Student: This site on a Bacillus thermotolerans acetyltransferase mixes acidic, basic and aromatic side chains across strands, loops and helices. How can an antibody Fv complement them all?

Target: MNIEHENGRFFIEKDGELLAELTYAPAGSSEIEVDHTYVSDELRGQGVAGQLVDEAAEYAREQNKKIIPTCTYAKAKMERDEKYKDVLAQ

Starting Fv: VH: QVQLVQSGAEVKKPGSSVKVSCKASGGTLRGYAISWVRQAPGQGLEWMGGIILIYGATNYAQKFQGRVTITADESTSTAYMELSSLRSEDTAVYYCARIAVFSIRQHEGYVWGQGTMVTVSS VL: QSVLTQPPSVSGAPGQRVTISCTGGNSFPSDVFIAHWYQQLPGAAPKLLIYGDDIRLSGVPDRFSGSQSGTSASLAITGLQADDEADYYCQSFDYDNNLVFFGGGTQLTVL

Computed backbone of the complex, before any changes:
């Protein structure tokens, strides 16, 4: 299962159908706001929401940026796991 | 200020179907999700399913799979819930709602309709 | 049986503090547990009080507060008033399966 990346989103697509996505936007010069996470029923039970957050975290590390999580899932996941401490804003 | 305005009370026979509407007033149904939640007299809240309009995705609680159909008509800003093969235990108030799921910034989004009483009796 | 467990009832005197628990336990199917809290006054539709565990909606008094630890959450109401008498529901979302769960509800009586 390949997570693809384009400006402002990480996503999984199959046969033209969007199966999962996480979206983000610039929040000043040193931060990105992660504002949405969606996982379709086809990907249920596979931990895809967490994988999308991990992709966003790695992207932020590569870009030397911090994440402001306004997506409810991303906020909870990142605040509760030490592995995100280096990229979590606030 | 979005308001969700539901269709009126219904009395139904066992074995029939009911279709309840939920119209957005002062806004649109486009947001993250519209859910249907029912409450039998004296009982708690029971989620039936929902629709996420921007993805065209529906999800149903296991208990209602096969009996419930949730749709939406964006041109009229109206969502619908149809429950088939009605039984007396389906007597309840049926709510449409934008329930808390997605964003800590959804300051306007978590509203409920006024409820629709559906009574199933012979 | 609900995936989210709440006590069926709690009570307190005016001015006192009560807490209402919401527990997903080992049966909650998502990797994160996030609780949202609703108040339902008699004859009315539910109203969101607190979302994302601890964020109060505008207009909700600060004597209502939420907290979360592991797969358990709590709603606290201090300075209890007669108008707080209502049913309270916790709600969570399973992000792996796109399912909504409500707790069984807690009837608060103010004596």
């Amino acid at each position: 299962m390949n997570i693809e990346h384009e400006n402002g989103r990480f996503f999984i697509e199959k046969d033209g159908e969007l199966l999962a996505e996480l979206t983000y936007a610039p929040a000043g010069s040193s931060e990105i706001e992660v504002d949405h996470t969606y996982v379709s029923d086809e990907l249920r039970g596979q931990g895809v929401a967490g994988q999308l957050v991990d992709e966003a975290a790695e992207y932020a590390r590569e870009q030397n940026k911090k994440i402001i999580p306004t997506c409810t899932y991303a906020k909870a996941k990142m605040e509760r796991d030490e592995k995100y401490k280096d990229v979590l804003a606030q | 200020q979005v308001q969700l305005v539901q269709s009126g009370a219904e009395v139904k026979k066992p074995g029939s179907s009911v279709k309840v509407s939920c119209k957005a007033s002062g806004g649109t149904l486009r947001g993250y999700a519209i859910s249907w939640v029912r409450q039998a007299p004296g009982q708690g809240l029971e989620w039936m399913g929902g629709i996420i309009l921007i993805y065209g995705a529906t999800n149903y609680a296991q208990k209602f799979q096969g009996r419930v159909t949730i749709t939406a008509d964006e041109s009229t800003s109206t969502a619908y819930m149809e429950l088939s093969s009605l039984r007396s235990e389906d007597t309840a108030v049926y709510y449409c709602a934008r329930i808390a799921v997605f964003s800590i910034r959804q300051h306007e989004g978590y509203v409920w309709g006024q409820g629709t009483m559906v009574t199933v009796s012979s | 049986q609900s995936v989210l467990t709440q006590p069926p009832s709690v009570s307190g005197a005016p001015g006192q503090r009560v807490t209402i628990s919401c527990t997903g336990g080992n049966s909650f199917p998502s990797d994160v547990f996030i609780a949202h809290w609703y108040q339902q006054l008699p004859g009315a539709a539910p109203k969101l009080l607190i979302y994302g565990d601890d964020i109060r909606l505008s207009g909700v008094p600060d004597r209502f507060s939420g907290s979360q630890s592991g797969t358990s959450a709590s709603l606290a109401i201090t300075g209890l008033q007669a108008d707080d008498e209502a049913d309270y529901y916790c709600q969570s979302f399973d992000y792996d399966n796109n399912l909504v769960f409500f707790g069984g509800g807690t009837q608060l009586t103010v004596l």

Tutor: Compare each round with the best design so far. Structures and effects on binding all come from computer predictions, not measurements. HC and LC mark heavy- and light-chain residues, numbered sequentially along each chain; unmarked residues are the target's.

Student: HC R105 pairs with E33 and rests on T70, while LC D31 pairs with K77 and hydrogen-bonds to Y73. Does HC R105N + LC D31Q improve recognition?

Tutor: No, predicted recognition worsens. Neither amide keeps a steady contact. Losing two salt bridges probably hurts, though their shares can't be separated.

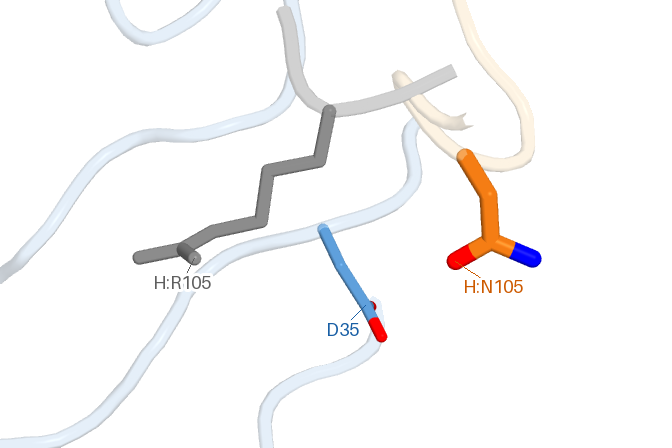
HC R105N near D35, with the old side chain gray, the new one orange and target residues blue. Only one of the repeated predictions is pictured each time, with dashes for its possible hydrogen bonds; the discussion ignores those that don't recur across predictions.

Student: LC D96 makes a backbone-to-backbone hydrogen bond with G45. Does LC D96N improve binding?

Tutor: No, it makes predicted binding worse. That bond survives, so the contacts don't explain why.

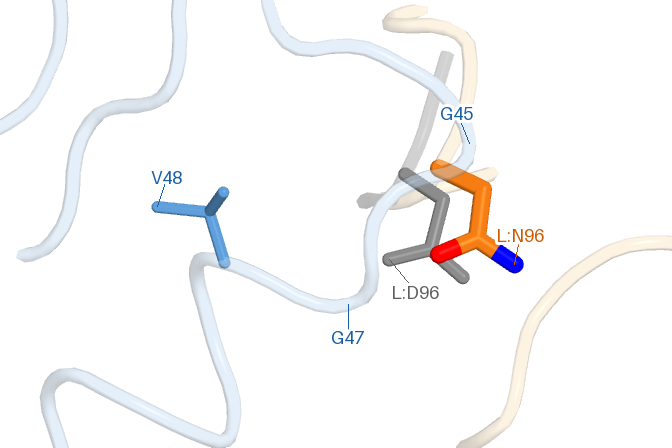
LC D96N beside G45, G47 and V48.

Student: HC Y32 has no steady contact, but HC Y55 in CDR-H2 lies against L18, E21, H36 and Y38, hydrogen-bonding to E21 and H36. Does HC Y32I + HC Y55Q undermine binding?

Tutor: Yes, severely, in the prediction. The glutamine touches only E17, and CDR-H3 trades some contacts for others. The tyrosine ring may anchor the pose on these strands.

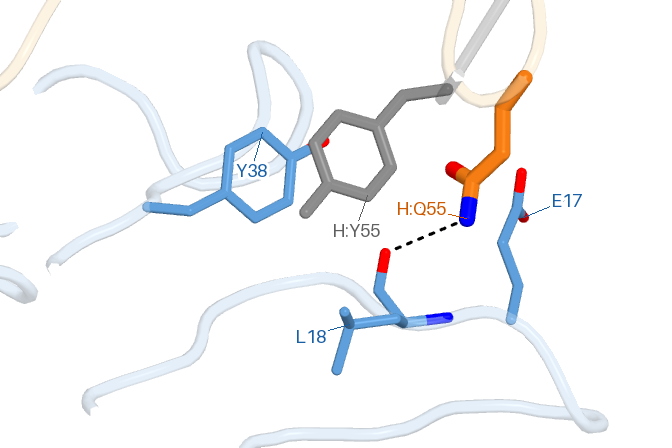
HC Y55Q with E17, L18 and Y38.

Student: LC I34 sits against T72 and A76, and LC N98 hydrogen-bonds to D41 and the V39 backbone. What does LC I34T + LC N98L do to affinity?

Tutor: It reduces predicted affinity. Threonine only grazes A76 and R80, and leucine's side chain cannot hydrogen-bond. Either loss could be responsible.

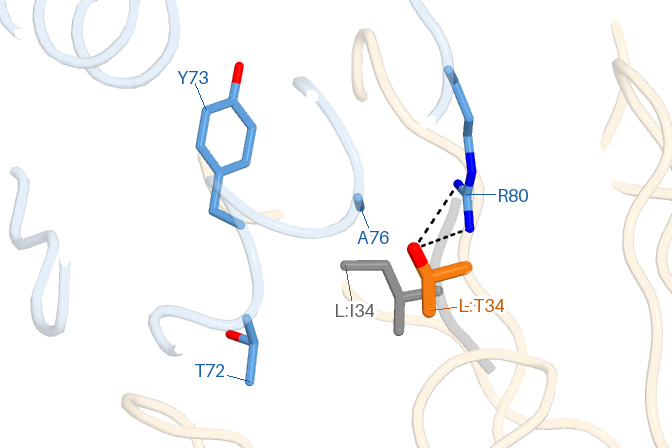
LC I34T with T72, Y73, A76 and R80.

Student: Is HC Y55I + LC D31A bad news, given that tyrosine's strand contacts and the aspartate's hold on Y73 and K77?

Tutor: Yes, very bad news for predicted binding. No reliable pose emerges, perhaps because two separate footholds disappear together.

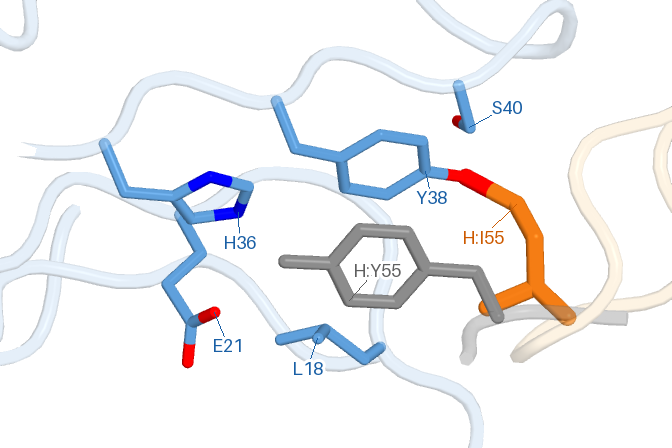
HC Y55I with L18, E21, H36 and Y38.

Student: HC I104 touches T70 and K75, and bonds to T70 backbone to backbone. Is binding gained or reduced with HC Y55L + HC I104M, which also replaces that strand-facing tyrosine?

Tutor: Greatly reduced, by prediction. Leucine keeps only Y38. Methionine touches T70 and T72, but CDR-H3's backbone-to-backbone bonds to both vanish. Greasy bulk seems insufficient here.

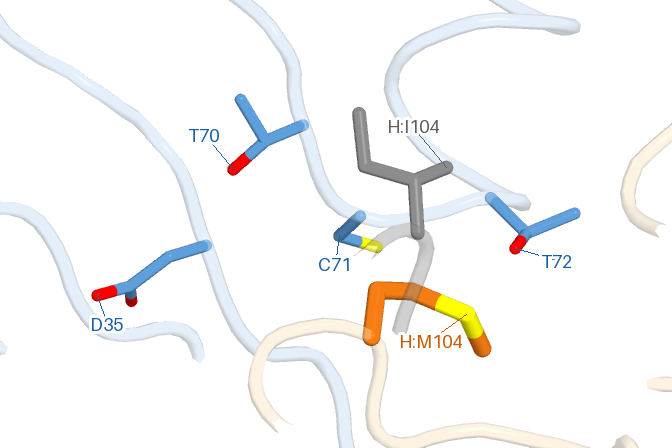
HC I104M with D35, T70, C71 and T72.

Student: LC D53 in CDR-L2 forms a salt bridge with R80. Does LC D53L improve recognition?

Tutor: No, predicted recognition worsens sharply. Leucine finds no lasting partner, and LC V32 loses A76. This single mutation suggests that R80 needs its opposite charge.

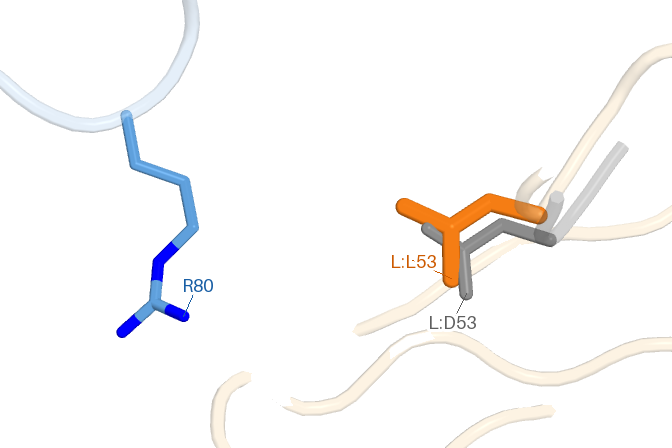
LC D53L near R80.

Student: HC S103 in CDR-H3 only brushes T70 and T72. Does HC S103N improve binding?

Tutor: Yes, predicted binding improves, making this the best design so far. Asparagine hydrogen-bonds to T70 and the D35 backbone, while its own backbone bonds to T72. The longer amide probably reaches partners that serine cannot.

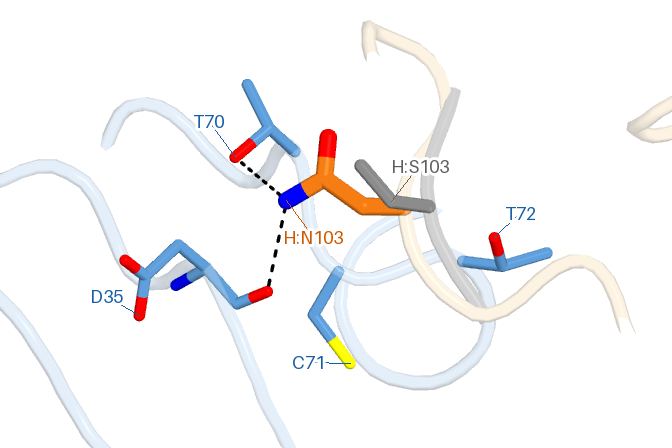
HC S103N with D35, T70, C71 and T72.

Student: In that design HC A57 touches Y38, and HC R105 meets E33 and T70. Does HC A57S + HC R105K undermine binding?

Tutor: No, it is predicted to keep pace, and isn't carried forward. Those contacts all persist, likely because serine stays small and lysine stays positive.

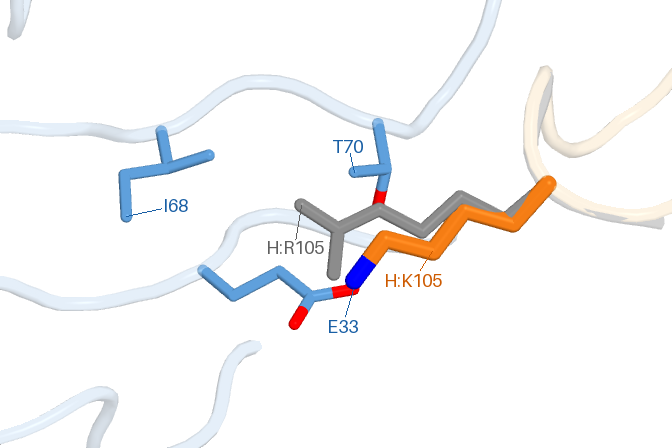
HC R105K with E33, I68 and T70.

Student: Neither HC A33 nor HC A100 steadily touches the target. What does HC A33L + HC A100G do to affinity?

Tutor: It raises predicted affinity, and both are kept. Neither makes contact, but HC F102 gains H36, HC I104 gains T72, and LC Y51 hydrogen-bonds to T72, while a few other contacts fade. The pair may reshape the loops indirectly.

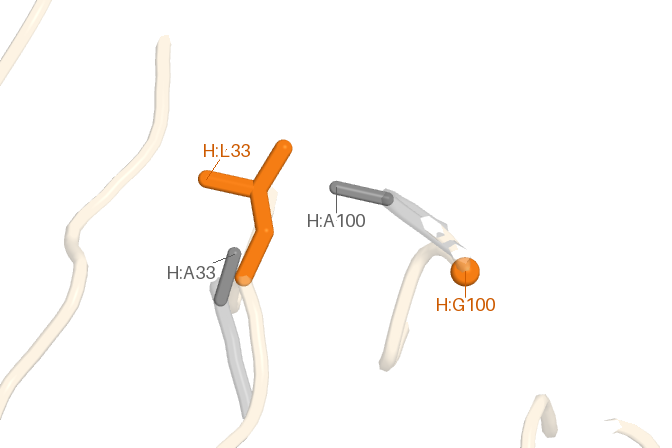
HC A33L + HC A100G, with no target residue close enough to draw.

Student: HC F102 rests on H36 and bonds to T72 through its backbone, as LC F33 does to R80. Is HC F102Y + LC F33T bad news?

Tutor: Yes, predicted binding falls steeply. Those contacts remain and so don't explain it, and neither mutation can be singled out.

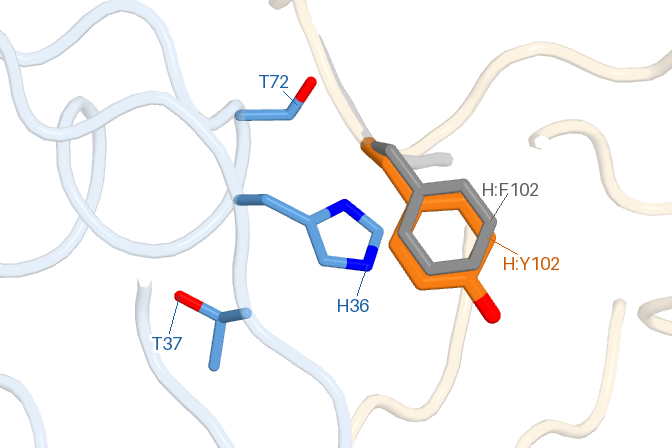
HC F102Y with H36, T37 and T72.

Student: HC R105 still meets E33 and T70. Is binding gained or reduced with HC R105K alone?

Tutor: Neither; predicted binding is about unchanged, and arginine stays. Lysine keeps both contacts, suggesting that either positive side chain serves.

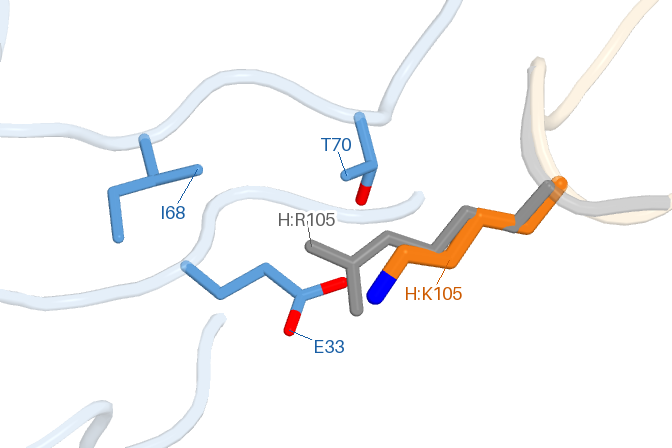
HC R105K alone, with E33, I68 and T70.

Student: HC I99 has no steady contact, and LC D96 now only skims R44, G45 and G47 through A49. Does HC I99Q + LC D96N improve recognition?

Tutor: Yes, predicted recognition improves, and both are carried forward. Asparagine hydrogen-bonds to the V48 and A49 backbone. Glutamine makes no steady contact, but HC F102 gains Y38 and LC Y95 gains T72. Since LC D96N alone hurt earlier, either its surroundings or the glutamine probably matter.

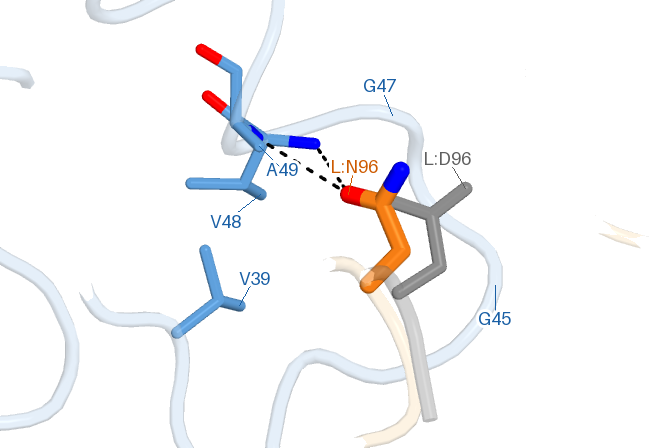
LC D96N with G45, G47, V48 and A49.

Student: HC Y55 still spans L18, E21, H36 and Y38, and HC N59 hydrogen-bonds to D41. Does HC Y55R + HC N59E improve binding?

Tutor: No, it makes predicted binding much worse. Arginine pairs with E21 and keeps H36 and Y38, but loses L18. Glutamate pairs with R44, yet sits near the negative D41. Repulsion or the missing ring may outweigh the new salt bridges.

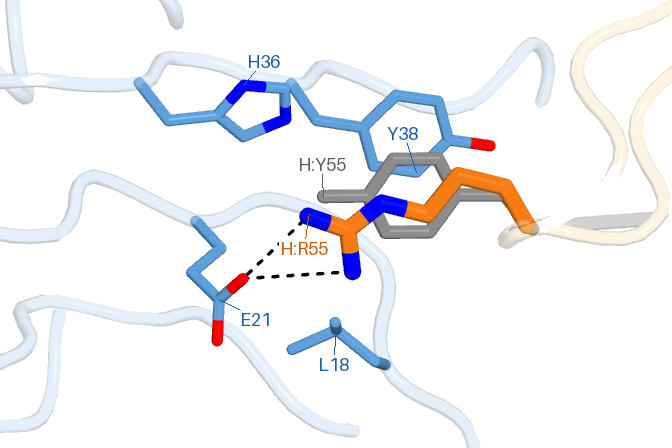
HC Y55R with L18, E21, H36 and Y38.

Student: HC R105 pairs with E33, and LC N96 bonds to the V48 and A49 backbone. Does HC R105K + LC N96D undermine binding?

Tutor: No, it keeps pace in the prediction and isn't adopted. Lysine holds E33, while aspartate touches G47 and retains the A49 bond. As lysine was neutral alone, the asparagine looks dispensable, hinting that HC I99Q contributed to the earlier gain.

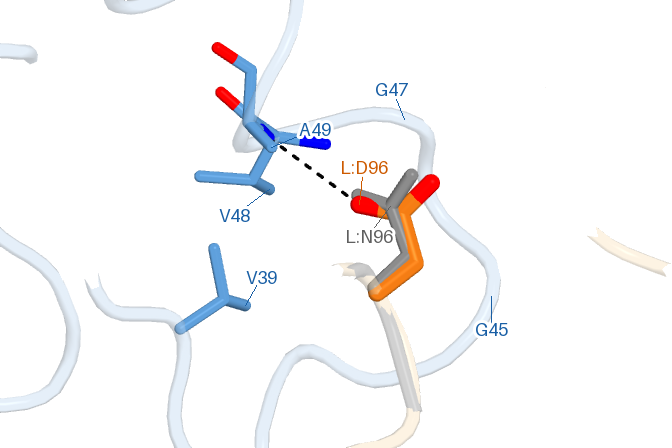
LC N96D with G45, G47, V48 and A49.

Student: Which design is best overall?

Tutor: The one with HC A33L + HC I99Q + HC A100G + HC S103N + LC D96N, predicted to bind far better than the start.

Final Fv: VH: QVQLVQSGAEVKKPGSSVKVSCKASGGTLRGYLISWVRQAPGQGLEWMGGIILIYGATNYAQKFQGRVTITADESTSTAYMELSSLRSEDTAVYYCARQGVFNIRQHEGYVWGQGTMVTVSS VL: QSVLTQPPSVSGAPGQRVTISCTGGNSFPSDVFIAHWYQQLPGAAPKLLIYGDDIRLSGVPDRFSGSQSGTSASLAITGLQADDEADYYCQSFDYNNNLVFFGGGTQLTVL

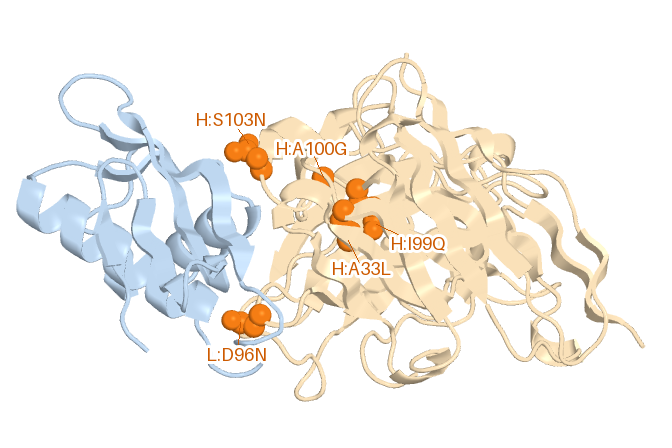
The final complex, with the target pale blue, the binder pale orange and side chains that differ from the start as orange spheres.

Student: What does this target want from a binder?

Tutor: The predictions favor tyrosine at HC 55, where a ring and hydroxyl suit the L18, E21, H36 and Y38 patch, although every replacement came with a second mutation. They favor asparagine at HC 103, flanked by HC F102 and HC I104 making backbone bonds to T72 and T70.

Charges should be complementary: aspartate at LC 53 for R80, probably aspartate at LC 31 for K77, and arginine or lysine at HC 105 for E33. Nonpolar LC V32 and LC I34 cover the helix around A76, and LC N98 bonds to V39. Behind the interface, HC L33, HC Q99 and HC G100 are favored in combination.

The predictions argue against stripping those charges or replacing the tyrosine and, less certainly, against placing an acid beside D41 or changing HC F102 and LC F33 together.